# Fitting a nanobody to a nucleotidyltransferase domain

The surface this nanobody covered was the acidic end of a helix, the leucine-bearing loop after it, and a second, positively charged loop nearby. It belonged to a polymerase beta nucleotidyltransferase domain-containing protein from Bacillota.

Target sequence: MENTGIKPQVIHEICHLAEQYGIDKVILFGSRARGDYKRVSDIDLAVSGKDVVRFALDVEEETSTLLKFDVVDLNSAMQQELRDSIAAEGRVLYEKI

Starting nanobody: DVQLVESGGGLVQPGGSLRLSCAASGFTSSILIWGWFRQAPGKEREFIGAIKWRDDSTFYAVSVKGRFTISRDNSKNTLYLQMNSLRPEDTAVYYCAAKAYDYSLGRNELYWGQGTLVTVSS

This is the structural model for those sequences.
């Protein structure tokens, strides 16, 4: 995943946790999806699936990064502007077959 | 109040070694991941390495792997950075950083120390 500033190891760890918790899709959005991130910018993820809450907790604790995650549930209510932003700039990190 | 205080910075010759310490106080929850960043003049702050609280596993930036070692002493609530084989490009202000849950904000937060200067020069 190029031009995100996220180490490939962290991407693999996110995908592993997604599989573990029955996640259907993980979408990177925000500055790291756009490529205009700072080195300490948060990792913004839009996620759908079964156990989004446990997934969100474990990406903070289990991945090999000090960066903070901002995880939003695609199935929850959200402002239309955020939904449009995810659709326009989002980059899929994980999708269950 | 949460506080991270670095110490041990100074002037060292290329090829030399230095050990930094970071004392933590005031945390009401467990530190989840505890580590180091550095900032060289004119550059963005960059990640160096960290230790995970759950299993004590460590991970490092490629630029320092094999030269720097992170450890902690739970009895002293202190994180260490052992820096070996130092190079002039390691010159920077070194910051301790901790990811921990902040009950007043209701989320994880990244806490920072004030920094300690390391200069590697002949």
């Amino acid at each position: 995943m190029e031009n995100t500033g996220i180490k490939p190891q962290v991407i693999h760890e996110i995908c592993h946790l997604a599989e573990q918790y029955g996640i259907d899709k993980v979408i990177l959005f925000g500055s790291r999806a756009r490529g205009d991130y700072k080195r300490v910018s948060d990792i913004d993820l839009a996620v759908s699936g079964k156990d989004v809450v446990r997934f969100a907790l474990d990406v903070e604790e289990e991945t090999s990064t000090l960066l903070k995650f901002d995880v939003v549930d695609l199935n929850s209510a959200m402002q239309q502007e955020l939904r449009d932003s995810i659709a326009a700039e989002g980059r899929v990190l994980y999708e269950k077959i | 109040d949460v506080q991270l205080v670095e110490s041990g910075g100074g002037l060292v010759q290329p090829g030399g070694s230095l050990r930094l310490s970071c004392a933590a106080s005031g945390f009401t929850s467990s530190i989840l991941i505890w580590g180091w960043f550095r900032q060289a003049p004119g550059k963005e702050r960059e990640f160096i390495g960290a230790i995970k609280w759950r299993d004590d596993s460590t991970f490092y930036a490629v630029s320092v792997k094999g030269r720097f070692t992170i450890s902690r002493d739970n009895s002293k609530n202190t994180l260490y950075l052992q820096m070996n084989s130092l190079r002039p490009e390691d010159t920077a202000v070194y910051y301790c950083a901790a990811k921990a849950y902040d009950y007043s904000l209701g989320r994880n937060e990244l806490y920072w120390g004030q920094g300690t200067l390391v200069t590697v020069s002949s």

Residues are numbered sequentially along each chain, not by an antibody scheme. Every structure and binding effect described here was computed, not measured.

1. The first mutation, p.Lys52Asn, shortened a CDR2 lysine that hydrogen-bonded to the target's Ser64 and Glu62 backbone. Interaction was predicted to be strongly disfavoured relative to the start. No reliable binding pose emerged, perhaps because asparagine lacked the reach and charge to serve this acidic helix end.

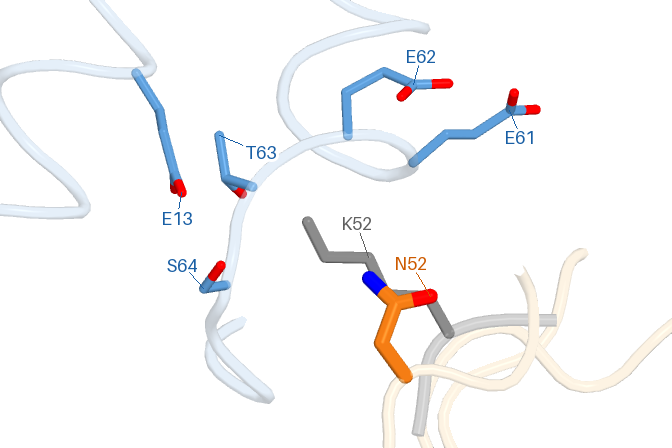
The p.Lys52Asn site, with the old side chain gray, the new one orange, and target residues including Glu62 and Ser64 blue. Dashes in these pictures mark polar contacts in a single prediction; the text follows the consensus of the predictions, so the two can differ.

2. In CDR1, p.Gly35Leu added a side chain where glycine grazed target Leu66. The modelling suggested that this mutant bound far worse than the start. It could not be placed with confidence, and the added bulk may have taken space that Leu66 needed.

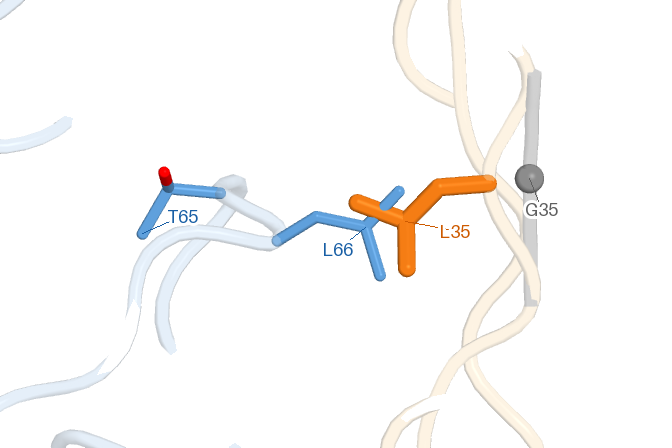
The p.Gly35Leu mutant overlaid on the earlier pose, beside target Thr65 and Leu66.

3. This mutant paired p.Arg54Tyr, at a CDR2 arginine salt-bridged to target Glu61 and Glu62, with p.Asn108Arg, at a CDR3 residue resting on target Glu60. It was predicted to underperform the running best by a wide margin. Its pose was uncertain. Losing the salt bridges was a plausible cause, but neither mutation was tested alone.

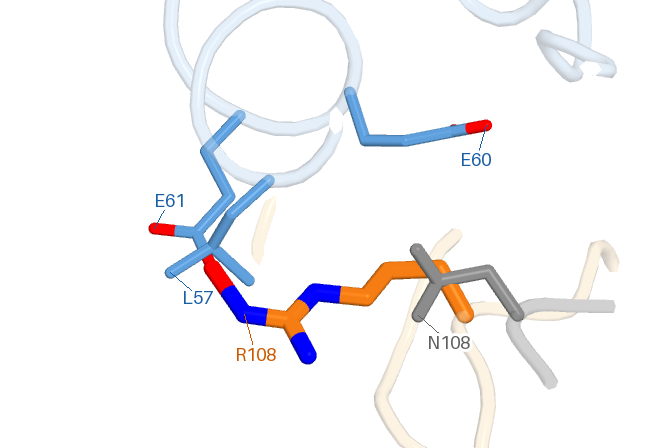
The p.Asn108Arg site with target Leu57, Glu60 and Glu61.

4. Next, p.Asn108Ser trimmed that same asparagine against target Glu60. Interaction was predicted to be favoured, and the mutation was carried forward. Serine still lay against Glu60, so a smaller polar group may simply have fitted more comfortably.

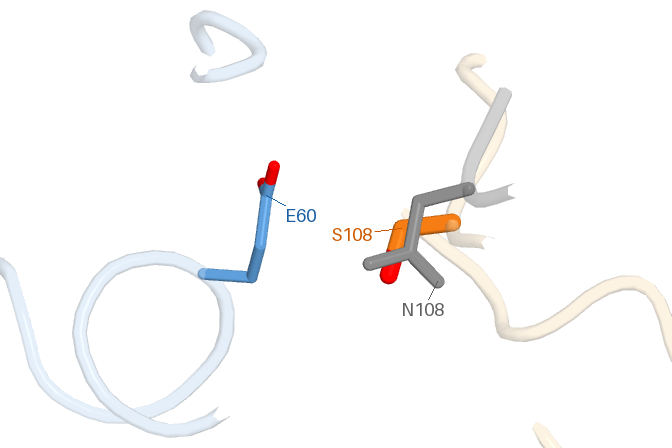
The p.Asn108Ser site with target Glu60.

5. Two acids arrived together: p.Gly35Asp near target Leu66, and p.Phe59Glu at a CDR2 ring lying across target Ser64 and Thr65. By prediction, the mutant bound far worse than the running best. No dependable pose was found. Either a charge beside leucine or the missing ring could have been responsible.

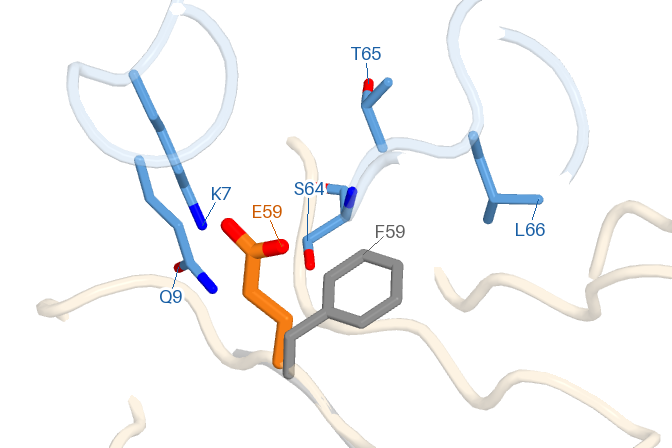
The p.Phe59Glu site overlaid on the earlier pose, near target Lys7, Ser64 and Thr65.

6. In CDR3, p.Glu109Ala replaced a glutamate salt-bridged to target Lys68. With it in place, the binder was predicted to underperform the running best. Alanine only brushed Lys68, suggesting that the charge pair had been useful.

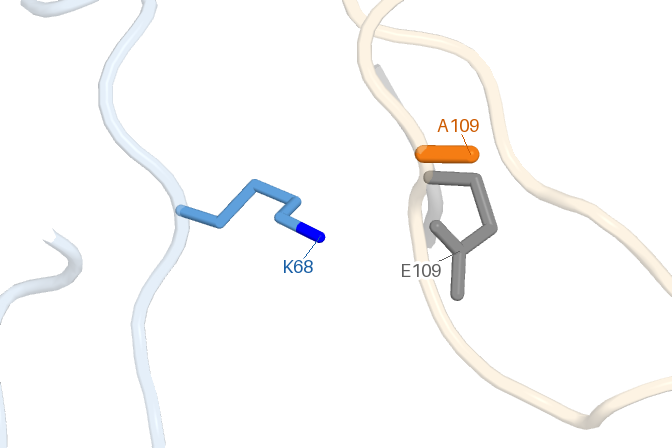
The p.Glu109Ala site with target Lys68.

7. With p.Gly35Arg, a long, basic side chain replaced the glycine skimming target Leu66. Computed interaction was heavily disfavoured. The pose was again unresolved. Greasy, acidic and basic replacements had all appeared in poor mutants, pointing to a shortage of room.

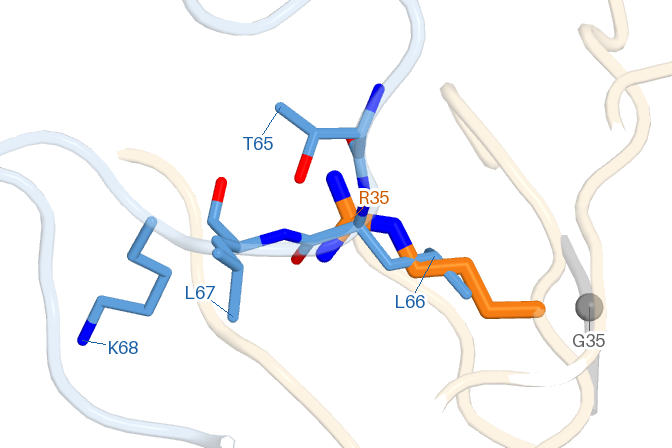
The p.Gly35Arg mutant overlaid on the earlier pose, beside target Thr65 through Lys68.

8. The mutation p.Lys99Ile changed a CDR3 lysine that salt-bridged target Glu60, leaned on Leu66 and hydrogen-bonded to the backbone of Glu60, Thr65 and Leu67. The mutant was expected to bind far worse than the running best. It had no convincing pose, probably because isoleucine could supply none of those polar bonds.

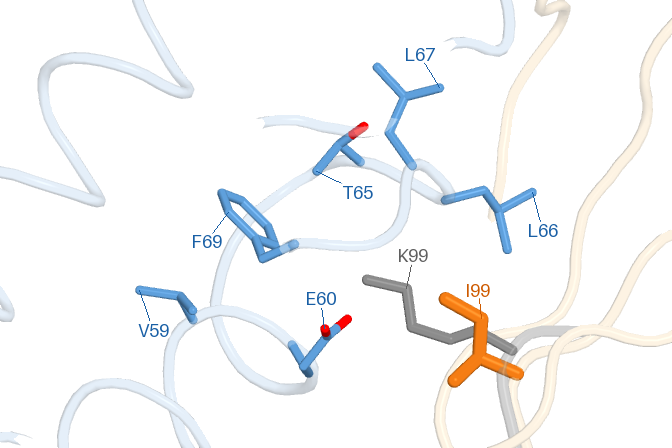
The p.Lys99Ile mutant overlaid on the earlier pose, near target Glu60, Thr65, Leu66 and Leu67.

9. Here p.Lys52Glu reversed the charge facing target Glu62 and Ser64, while p.Phe59Leu replaced the ring on target Ser64 and Thr65. The binder fell far below the running best in the prediction. No trustworthy pose remained. Repulsion from the acidic helix seemed likely, though the leucine's share could not be separated.

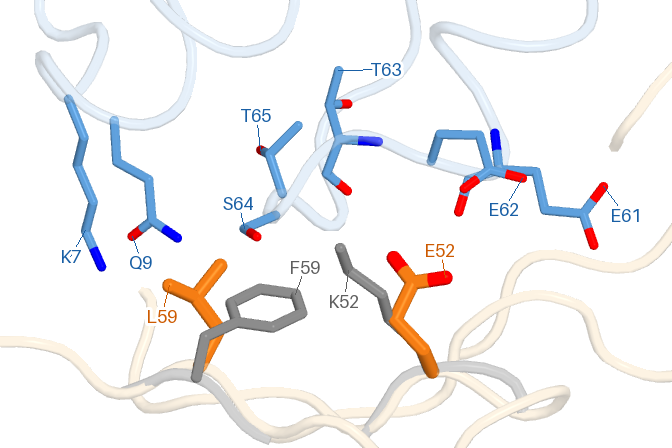
The p.Lys52Glu and p.Phe59Leu sites overlaid on the earlier pose, near target Glu61 through Thr65.

10. In CDR2, p.Trp53Leu swapped out a tryptophan that had no lasting contact with the target. Modelled interaction was favoured, and the mutation joined p.Asn108Ser in the running best. Leucine made no persistent contact either, so the contacts did not explain the gain.

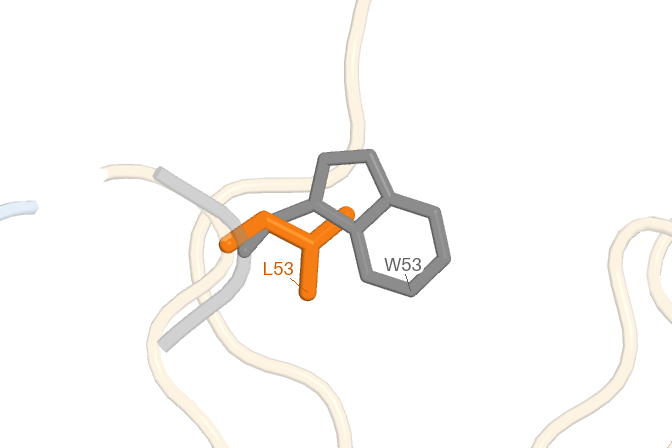
The p.Trp53Leu site, with no target residue close enough to draw.

11. This mutant combined p.Lys52Arg with p.Ala100Gly in CDR3. In the running best, Lys52 bonded to the target's Ser64 and Glu62 backbone and salt-bridged its Glu13, while Ala100 made no regular contact. The mutant was predicted to bind better, and both mutations were kept. Arginine gave up Glu13 and Ser64 but hydrogen-bonded to the backbone of target Glu61, Glu62 and Thr63. Gly100 stayed clear of the target, while binder Leu32 and Tyr101 gained contact with Glu60, and binder Ile33 with Glu61. Arginine's several donors may have suited the helix end, or glycine may have let CDR3 settle.

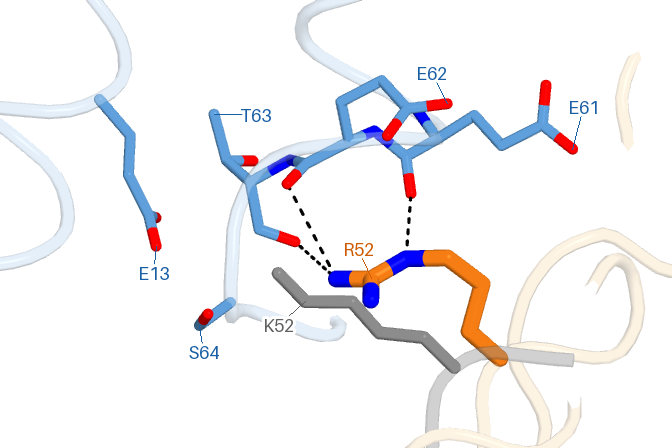
The p.Lys52Arg site with target Glu13 and Glu61 through Ser64.

12. Then p.Arg52Asn shortened the arginine holding the target backbone from Glu61 to Thr63. The binder was predicted to trail the running best badly. As with the earlier asparagine, no firm pose formed, reinforcing the inference that this position needed length and positive charge.

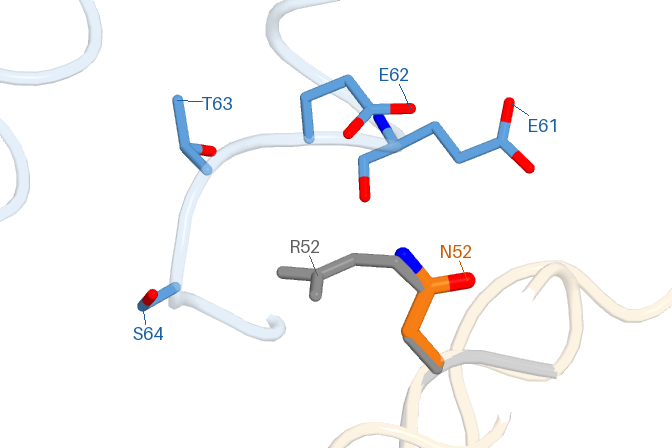
The p.Arg52Asn mutant overlaid on the earlier pose, beside target Glu61 through Ser64.

13. In CDR3, p.Leu110Tyr enlarged a leucine resting against target Lys68. Predicted interaction was strongly disfavoured. Tyrosine touched more of the target, spanning Leu66, Leu67 and Lys68, but binder Ile33 lost target Glu61. The ring may have nudged the wider interface out of place.

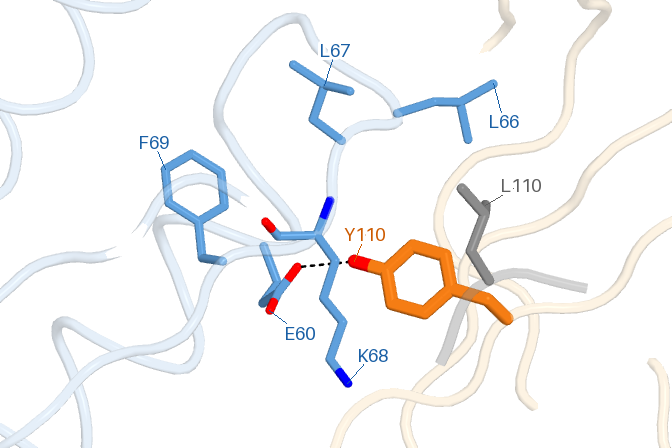
The p.Leu110Tyr site near target Leu66, Leu67 and Lys68.

14. In CDR1, p.Leu32Lys put a positive charge where leucine lay against target Glu60 and Glu61. The model suggested weaker binding than the running best. Lysine kept only Glu61 and formed no salt bridge. Binder Arg54 also lost its bridge to Glu61, and binder Tyr101 left target Leu57 and Glu60, so leucine may have helped position its neighbours.

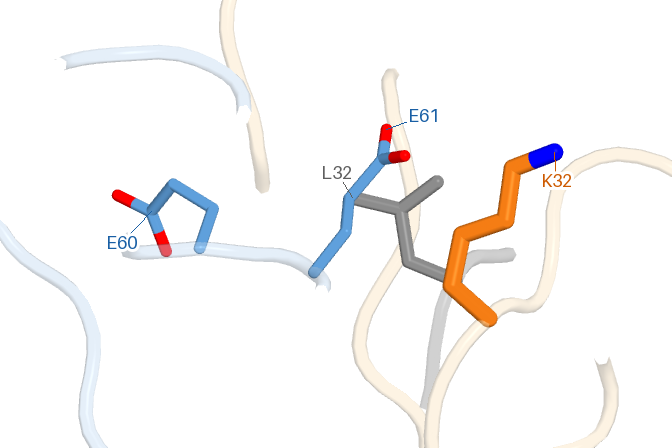
The p.Leu32Lys site with target Glu60 and Glu61.

15. This mutant joined p.Trp34Met, at a CDR1 residue just reaching target Leu66, with p.Leu110Gln, at the leucine against target Lys68. It roughly matched the running best in the prediction and was not kept. Methionine remained a marginal contact. Glutamine retained Lys68 and hydrogen-bonded to the Leu66 backbone, but binder Ile33 lost target Glu61, so gains and losses may have cancelled.

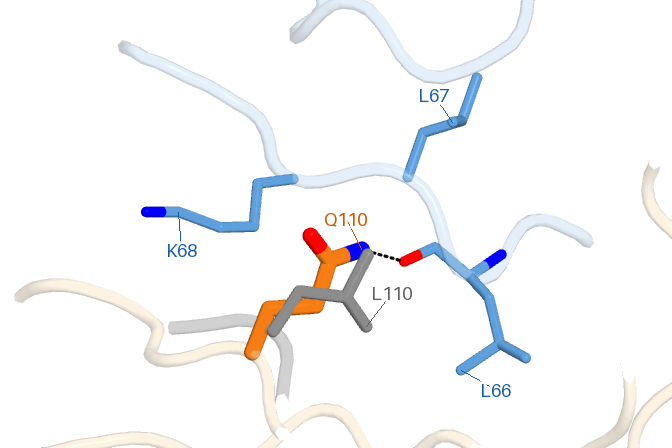
The p.Leu110Gln site with target Leu66, Leu67 and Lys68.

16. In CDR3, p.Ala98Lys lengthened an alanine in faint contact with target Leu66. Interaction was predicted to be disfavoured against the running best. Lysine found no stable partner on the target, so it probably added bulk and charge for no return.

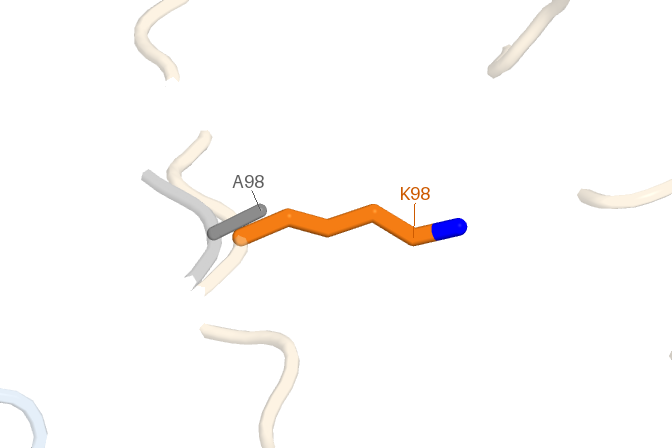
The p.Ala98Lys site, with no target residue near enough to show.

The best design overall was mutant 11, carrying p.Lys52Arg, p.Trp53Leu, p.Ala100Gly and p.Asn108Ser. It was predicted to bind far better than the start, with a confidently modelled interface.

Final nanobody: DVQLVESGGGLVQPGGSLRLSCAASGFTSSILIWGWFRQAPGKEREFIGAIRLRDDSTFYAVSVKGRFTISRDNSKNTLYLQMNSLRPEDTAVYYCAAKGYDYSLGRSELYWGQGTLVTVSS

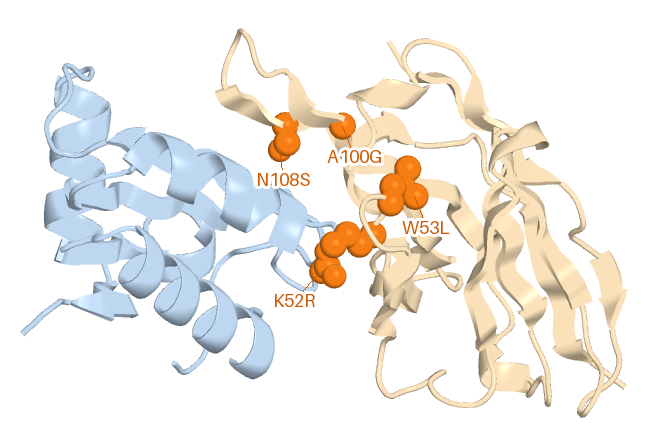
The final complex, with the target pale blue, the binder pale orange, and side chains that differ from the start as orange spheres.

At this target's acidic helix end, the predictions favoured long, positive side chains at binder positions 52, 54 and 99. Arg52 and Lys99 bonded to the target backbone, while Arg54 and Lys99 paired with its glutamates. Positive charge did not help everywhere: position 32 did better with leucine, and position 108 with a small serine, which hydrogen-bonded to target Glu60 in the final model.

Around target Leu66, the favoured design kept a hydrophobic cradle of binder Ile33, Phe37, Phe47 and Ala50, with Phe59 covering target Ser64 and Thr65. Binder Glu44 and Glu46 met target Arg39, and Phe37 and Trp112 met target Val40, although these framework positions were never varied. Near target Lys68, glutamate beat alanine at binder position 109, even though its salt bridge was not among the final contacts. Off the interface, leucine beat tryptophan at 53.

The predictions argued against shortening binder position 52, making 99 hydrophobic, enlarging Gly35 or Ala98, and putting a bulky ring at 110, even one that touched more of the target.